A nanobody against a PepSY domain-containing protein

An aspartate stood out as the only acidic residue at the site, on a helix otherwise offering aliphatic side chains and an asparagine, with arginine-bearing loops nearby. The target was a PepSY domain-containing protein from Rhizobiaceae, possibly just one domain of it, and the binder was a 126-residue nanobody. All structures and outcomes here were computed, and none was checked by experiment.

Target sequence: MAAALLLAGCQSAPESRTTARPSRQAAPADLQLICANAVVPRAAGARIRPTRSSQIDARRYSVDVDAGGRKFNCIIDTSGRVRSVRPA

Starting nanobody: QVQLQESGGGLVAAGGSLRLSCAASGNVSSIIIVGWYRQAPGKERELVASITVRGGTNYADSVKGRFTISRDNAKNTVYLAMASLKPEDTAVYYCAAIARGGTAGLASKRDLVSYWGQGTQVTVSS

The two are predicted to dock like this:
Amino acid sequence: MAAALLLAGCQSAPESRTTARPSRQAAPADLQLICANAVVPRAAGARIRPTRSSQIDARRYSVDVDAGGRKFNCIIDTSGRVRSVRPA
Amino acid sequence: QVQLQESGGGLVAAGGSLRLSCAASGNVSSIIIVGWYRQAPGKERELVASITVRGGTNYADSVKGRFTISRDNAKNTVYLAMASLKPEDTAVYYCAAIARGGTAGLASKRDLVSYWGQGTQVTVSS
């Protein structure tokens, strides 16, 4: 009886009810295309495909791009300015 | 369909300036990127500058600080202001657009360009 009351009171575990963080959003299609275009100079004429993307923060996305089996990562801001393109 | 019309090319002395214009017509709402490319004699076509529908710009290292790309949305026109011109800038300059849906099925394309203009010659005399 007393033990049941203690368990019901303070032990409402906070951890299981944590509000889920906003899910990472894929980059909008135009930003993915802008990243793919930024890879073209490094692709040596290979076929280019954006493969995965996710939002990093309020102003930036990470976009993975495949160029003929070579992998690149593109960081792009919401204005469409490419911040970096690196081999991945 | 999108049509691109370049203008503003010509002959200019080294150190001079020119402004190229690229007017877009047709289904302009599909355009994501407008870029300027150039091809000098004996060289491959290379990207010079681009501007996105969201306003982001990119430049080739060889033109940074000398060339400026800009857009007038009311006129559907993209400009390339070229300053401090050098003989090495001599080329045919092409306007190019990358459009939504233009990359689907790009099995054999070397670039993502959906539409090309006809080209305008820029000649910089020494």
């Amino acid at each position: 009886m007393a033990a049941a009351l203690l368990l019901a009171g303070c032990q409402s575990a906070p951890e299981s009810r944590t509000t889920a963080r906003p899910s990472r959003q894929a980059a909008p299609a135009d930003l993915q295309l802008i990243c793919a275009n930024a890879v073209v100079p490094r692709a040596a004429g290979a076929r280019i495909r954006p493969t995965r993307s996710s939002q990093i923060d309020a102003r930036r996305y990470s976009v993975d791009v495949d160029a003929g089996g070579r992998k690149f990562n593109c960081i792009i801001d919401t204005s469409g300015r490419v911040r970096s393109v690196r081999p991945a | 369909q999108v049509q691109l019309q370049e203008s503003g090319g010509g002959l200019v002395a080294a150190g001079g300036s020119l402004r190229l214009s690229c007017a877009a017509s047709g289904n302009v709402s599909s355009i994501i990127i407008v870029g300027w490319y150039r091809q000098a004699p004996g060289k491959e076509r290379e990207l010079v500058a681009s501007i996105t529908v969201r306003g982001g710009t990119n430049y080739a290292d060889s033109v940074k600080g000398r060339f400026t790309i800009s857009r007038d949305n009311a006129k559907n026109t993209v400009y390339l202001a070229m300053a401090s011109l050098k003989p090495e800038d001599t080329a045919v300059y092409y306007c190019a657009a990358i459009a939504r849906g233009g990359t689907a099925g790009l099995a054999s394309k070397r670039d993502l360009v959906s539409y090309w203009g006809q080209g305008t010659q820029v000649t910089v005399s020494s």

Numbering runs sequentially along each chain and follows no antibody scheme. At the start, the binder's Ile32, Ile33, Ile98 and Leu112 lay along the target helix from Asp30 to Val40. Its CDR2 hydrogen-bonded to the target backbone at Thr78 and Ser79, and its Arg54 paired with Asp30. Each mutant was compared with the parent sequence, the best design up to that point.

Mutant 1. Serine in place of Ile32 in CDR1, with glutamine in place of Arg54 in CDR2, seemed to diminish predicted affinity greatly. Ile32 had packed against the target's Asp30 and Ile34, while Arg54 had formed the salt bridge. No reliable pose emerged. Losing nonpolar surface and charge together may have been responsible, but the edits could not be separated.

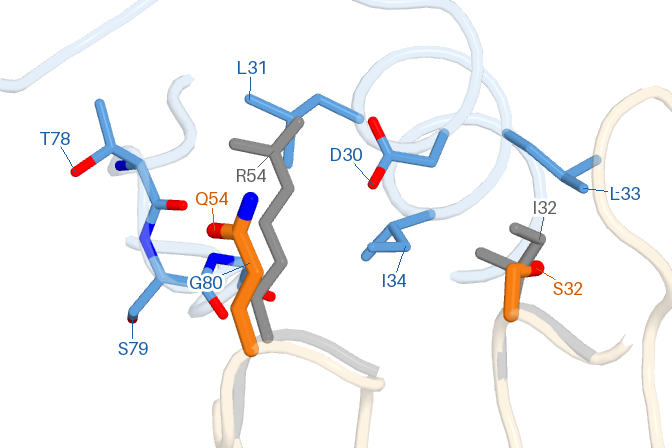
Ser32 and Gln54 overlaid on the parent's pose near target Asp30, Ile34 and Ser79, with old side chains gray, new ones orange and target residues blue. Each close-up shows one of several predicted models, with close polar atoms joined by dashes; only those that persist from model to model count as bonds in the text.

Mutant 2. The variant with tryptophan in place of both Arg54 and Arg100, and glycine in place of Leu112, was predicted to bind far less tightly than the parent sequence. In CDR3, Arg100 had only grazed the target's Asp30, but Leu112 had covered Ala36, Asn37 and Val40. The binder could not be placed with confidence, plausibly because two positive charges and a hydrophobic contact went at once.

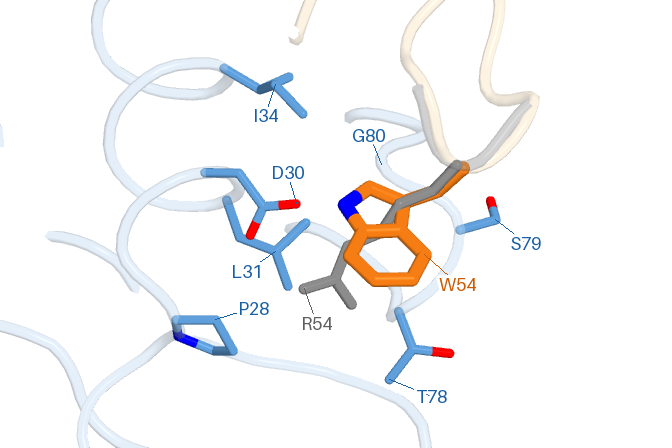
Trp54 overlaid on the parent's pose near target Asp30, Leu31, Thr78 and Ser79.

Mutant 3. Lysine in place of Arg54 and isoleucine in place of Leu112 likely made the nanobody a tighter binder in the model. Lys54 gave up the salt bridge and only brushed the target's Ser79 and Gly80, while Ile112 kept Ala36 and Asn37 and traded Val40 for Ile48. As the pose shifted, the binder's Thr52 and Gly56 lost their bonds to Ser79, its Leu47 reached Val40 and Pro41, and its Ser50 hydrogen-bonded to Asn37. A better seat on the helix may have outweighed the losses. Both edits were carried forward.

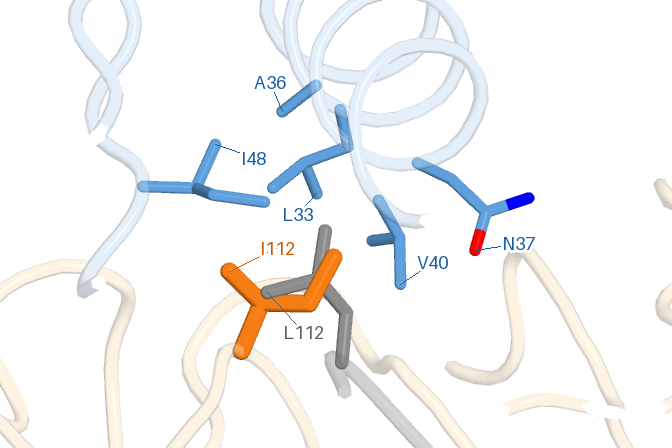
Isoleucine in place of Leu112, beside target Ala36, Asn37, Val40 and Ile48.

Mutant 4. With valine in place of Ile32, the variant seemed from the prediction to bind more strongly than the parent sequence. Val32 retained the target's Asp30 and Ile34 and added Leu33. One carbon shorter but still beta-branched, it perhaps nestled closer to the helix. This became the parent sequence.

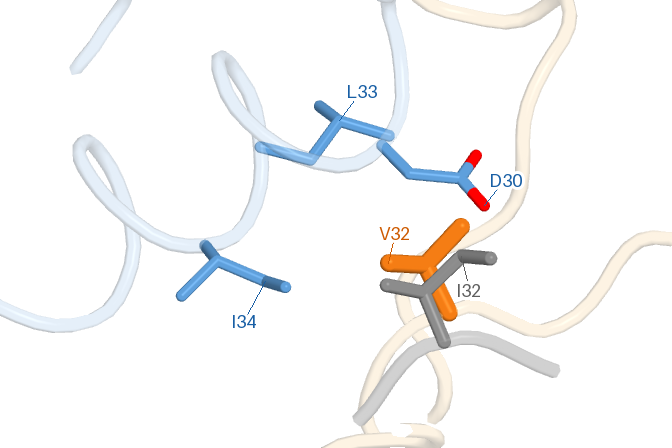
Valine in place of Ile32, beside target Asp30, Leu33 and Ile34.

Mutant 5. Given isoleucine in place of Val32 and, in CDR2, asparagine in place of Ser50 and serine in place of Thr52, predicted binding rose. Ile32 contacted the target's Asp30 and Leu33, and Ser52 exchanged packing on Ile34 for a hydrogen bond to the Ser79 backbone. Asn50 hardly reached Asn37, but in the shifted pose the binder's framework Tyr37 took over that bond. The binder's Gly56 and Asn58 bonded to the backbone at Ser79 and Gly80, although its Ile33 and Leu47 lost some packing. The added hydrogen bonds may explain the gain, which belonged to no single edit. All three were kept.

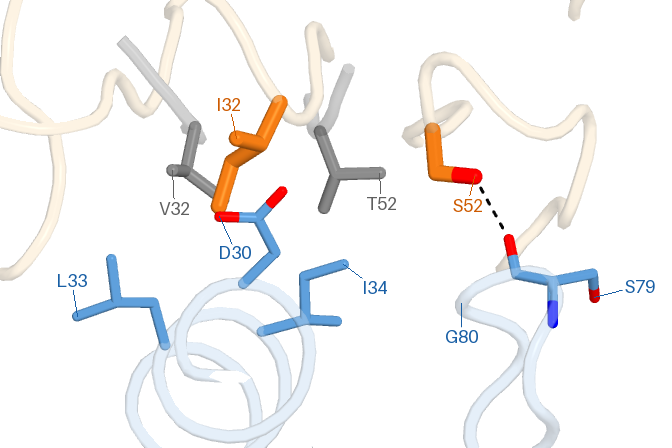
Ile32 and Ser52 in place of valine and threonine, with target Asp30, Leu33, Ile34 and Ser79.

Mutant 6. Arginine in place of Gly56 in CDR2, with glycine in place of Ser108 and tryptophan in place of Arg110 in CDR3, seemed to cut predicted affinity sharply. Gly56 and Ser108 had made backbone-to-backbone bonds with the target's Ser79 and Ile48, respectively, and Arg110 had rested against Arg47. No dependable pose was found. Adding or removing glycine changes the shapes a loop can adopt, which could have disrupted either pairing.

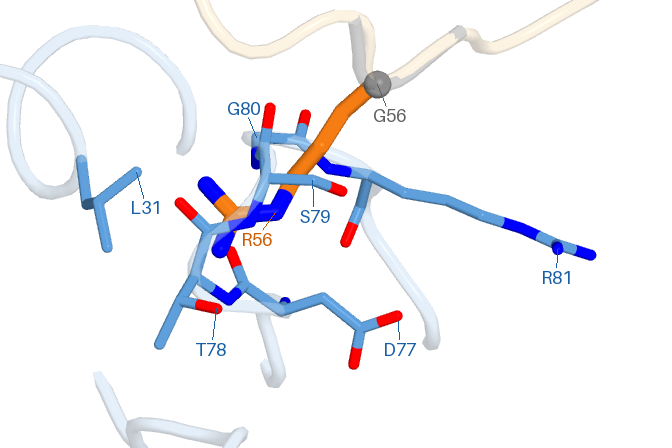
Arg56 overlaid on the parent's pose near target Thr78, Ser79, Gly80 and Arg81.

Mutant 7. The variant carrying arginine in place of Thr57 in CDR2, tyrosine in place of Ile98 and asparagine in place of Ile112 was computed to bind much less tightly. The two CDR3 isoleucines had together covered the target's Leu33, Ala36 and Asn37, while Thr57 had skimmed Arg81. The model settled on no convincing complex. Bulk at 98, polarity at 112 and charge repulsion at 57 were all possible causes.

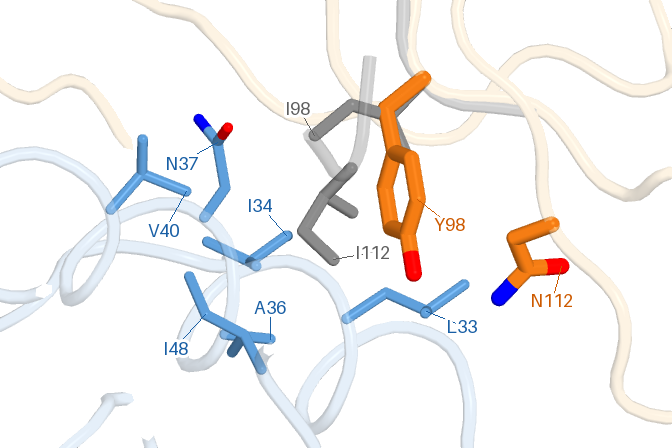
Tyr98 and Asn112 overlaid on the parent's pose near target Leu33, Ala36 and Asn37.

Mutant 8. Threonine in place of Val113 in CDR3 likely made the nanobody a far looser binder in the model. Val113 had made only glancing contact with the target's Asn37, whereas Thr113 lay loosely by Gly45, Ala46 and Arg47 in a different pose. These contacts did not explain so large an effect from swapping a methyl for a hydroxyl.

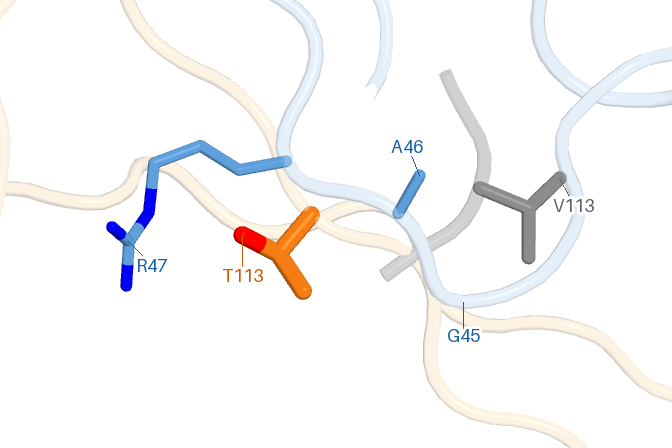
Threonine in place of Val113 near target Gly45, Ala46 and Arg47, with the parent overlaid on the new pose.

Mutant 9. With methionine in place of Ile32, glycine in place of Leu106 in CDR3 and isoleucine in place of Arg110, the variant appeared to bind far less strongly in the prediction. Positions 32 and 106 both let go of the target's Leu33, and 110 left Arg47. The pose shifted, and the binder also lost its Ser108 bond to Arg47 and the salt bridge that Arg100 had by then formed with Asp30. Lys54 paired with Asp30 instead, apparently too little to compensate.

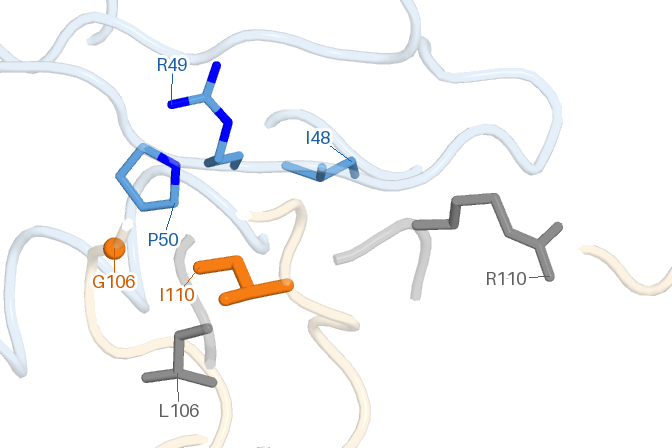
Ile110 and Gly106 with target Ile48, Arg49 and Pro50, with the parent overlaid on the new pose.

Mutant 10. Given leucine in place of Arg110 alone, predicted binding dropped steeply. Arg110 had packed against the target's Arg47, as arginines can despite their like charge, but Leu110 found no stable partner. The binder's Arg100, Leu106 and Ser108 also lost contacts, suggesting that this arginine helped position much of CDR3.

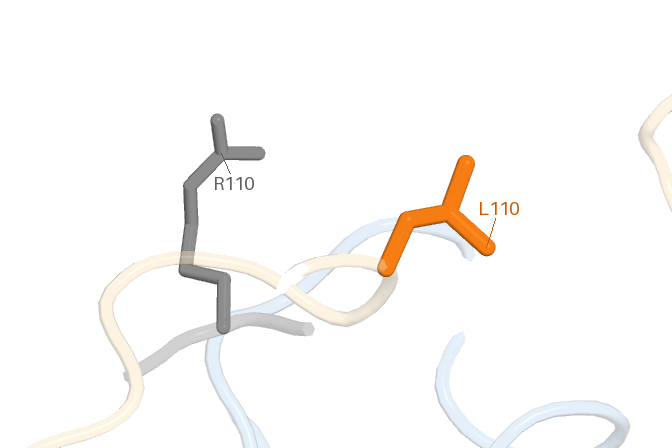
Leucine in place of Arg110, with the parent overlaid on the new pose and no target residue near enough to draw.

Mutant 11. Threonine in place of Ser52, tyrosine in place of Thr57 and asparagine in place of Arg100 seemed to diminish predicted affinity severely. Thr52 kept the bond to the target's Ser79 and added Ile34, while Tyr57 packed against and hydrogen-bonded to Arg81. Neutral Asn100, however, lost Asp30, which again passed to the binder's Lys54, and CDR3 lost contacts with the target's Arg47 and Ile48. The CDR3 losses probably outweighed the CDR2 gains, though no edit was isolated.

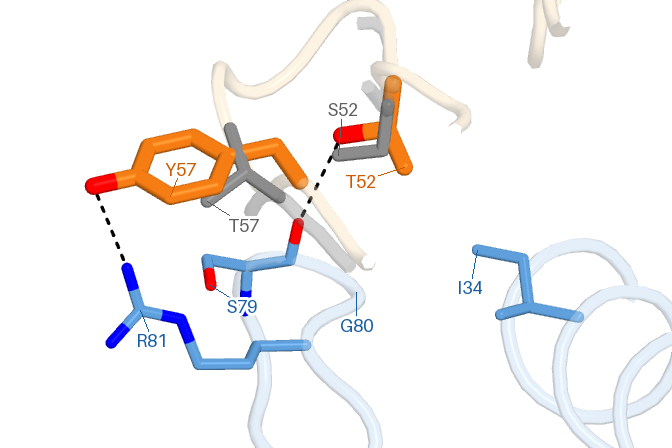
Thr52 and Tyr57 in place of serine and threonine, with target Ile34, Ser79 and Arg81.

Mutant 12. The variant with methionine in place of Ile98 was predicted to bind far less tightly than the parent sequence. Met98 still touched the target's Leu33 and Asn37, yet the binder's Arg100, Leu106 and Ser108 lost contacts with Asp30, Leu33 and Arg47, respectively. The stiffer, branched isoleucine may have braced CDR3 in a way methionine could not.

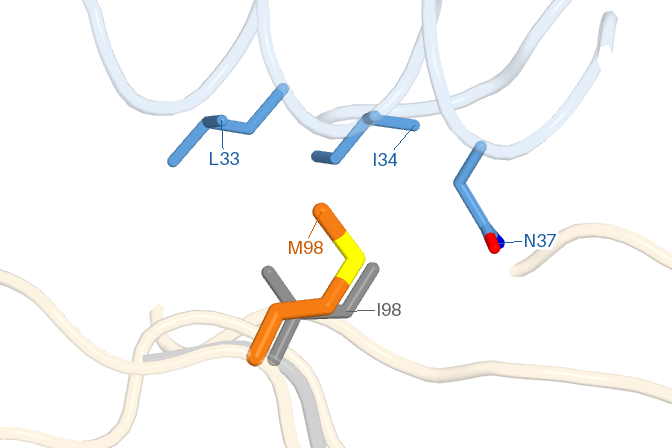
Methionine in place of Ile98, beside target Leu33, Ile34 and Asn37.

Mutant 13. Leucine in place of Gly55 in CDR2 and tryptophan in place of Arg110 likely made for a much looser binder, as modelled. Gly55 had barely met the target's Ser79, and Arg110 had lain against Arg47. No trustworthy pose resulted. Mutant 10 suggested that losing the arginine could suffice, so the effect of Leu55 remained unknown.

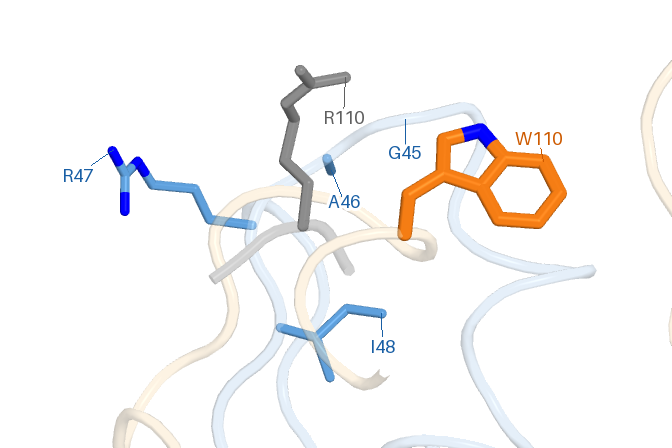
Trp110 overlaid on the parent's pose near target Gly45, Ala46, Arg47 and Ile48.

Mutant 14. With leucine in place of Ile32, the variant seemed to bind far less strongly in the model. Leu32 kept the target's Asp30 but lost Leu33, and the binder's Arg100 lost its salt bridge. Since leucine and isoleucine are isomers, the position of the branch probably mattered more than size.

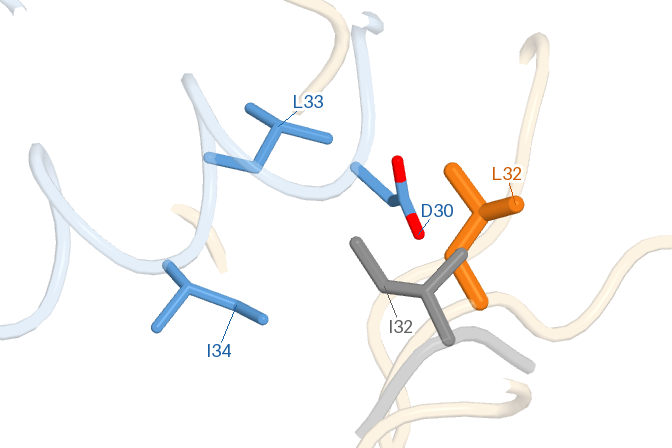
Leucine in place of Ile32, beside target Asp30, Leu33 and Ile34.

Mutant 15. Given methionine in place of Ile32 alone, predicted binding fell sharply. Met32 likewise held the target's Asp30 without Leu33, and the binder's Arg100 salt bridge and Ser108 bond to Arg47 disappeared. New contacts from its Ile33 to Leu33 and its Lys54 to Asp30 did not rescue it. This again pointed to a preference for beta-branching.

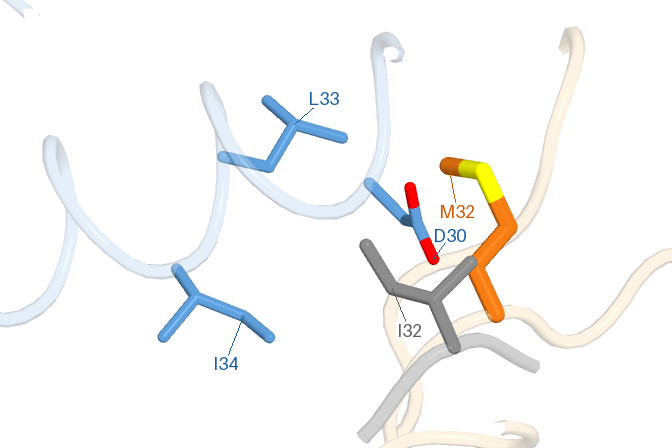
Methionine in place of Ile32, beside target Asp30, Leu33 and Ile34.

Mutant 16. Aspartate in place of Asn58 in CDR2, with valine in place of Leu106 and serine in place of Lys109 in CDR3, seemed to reduce predicted affinity greatly. Asn58 had bonded to the target backbone at Gly80 and Val82, Leu106 had packed against Leu33, and Lys109 had paired with the Ile48 backbone. The placement became too uncertain to interpret. Aspartate lacks asparagine's side-chain hydrogen-bond donor and valine has less reach than leucine, so either could have contributed.

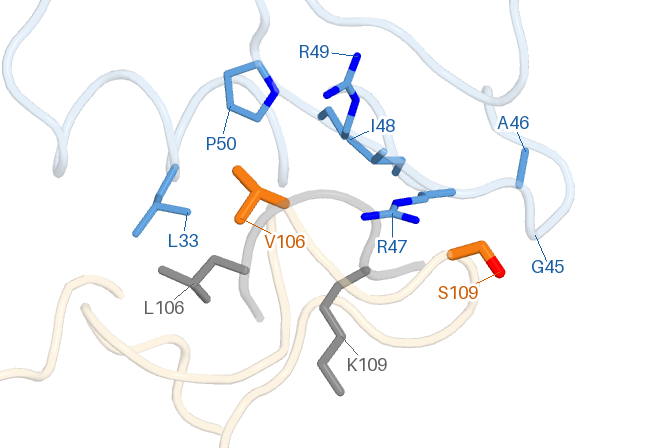
Ser109 and Val106 overlaid on the parent's pose near target Leu33, Arg47 and Ile48.

Mutant 5 was the best design overall, predicted to bind far better than the start and with a confidently modelled interface. Its net edits were Asn50, Ser52, Lys54 and Ile112, position 32 having returned to isoleucine.

Final nanobody: QVQLQESGGGLVAAGGSLRLSCAASGNVSSIIIVGWYRQAPGKERELVANISVKGGTNYADSVKGRFTISRDNAKNTVYLAMASLKPEDTAVYYCAAIARGGTAGLASKRDIVSYWGQGTQVTVSS

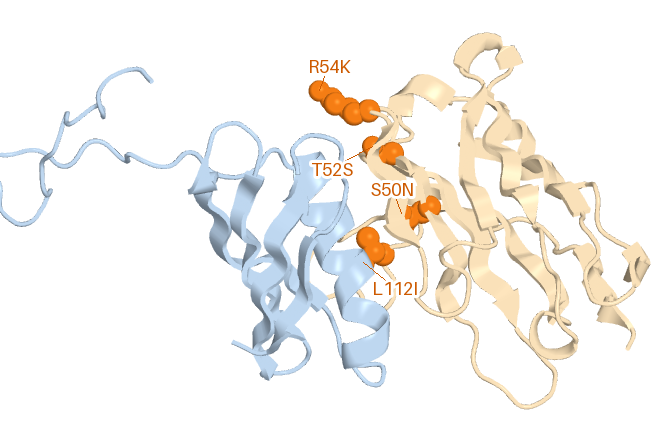
The final complex, with the target pale blue, the binder pale orange and side chains differing from the start as orange spheres.

The predictions favored a binder that covered the target helix from Leu33 to Asn37 with aliphatic side chains: isoleucine or valine at 32, isoleucine at 33, 98 and 112, and leucine at 106. They favored Arg100 opposite the target's Asp30 and Tyr37 hydrogen-bonded to its Asn37. On one flank, the binder's Ser52, Gly56 and Asn58 bonded to the target backbone from Ser79 to Val82. On the other, its Ser108 and Lys109 paired with the Ile48 backbone while Arg110 lay against Arg47. The evidence was firmest for positions 32, 98, 110 and 113, which were edited singly. There the predictions argued against leucine or methionine at 32, methionine at 98, leucine at 110 and threonine at 113, and more generally against trading CDR3's network of contacts for a local gain.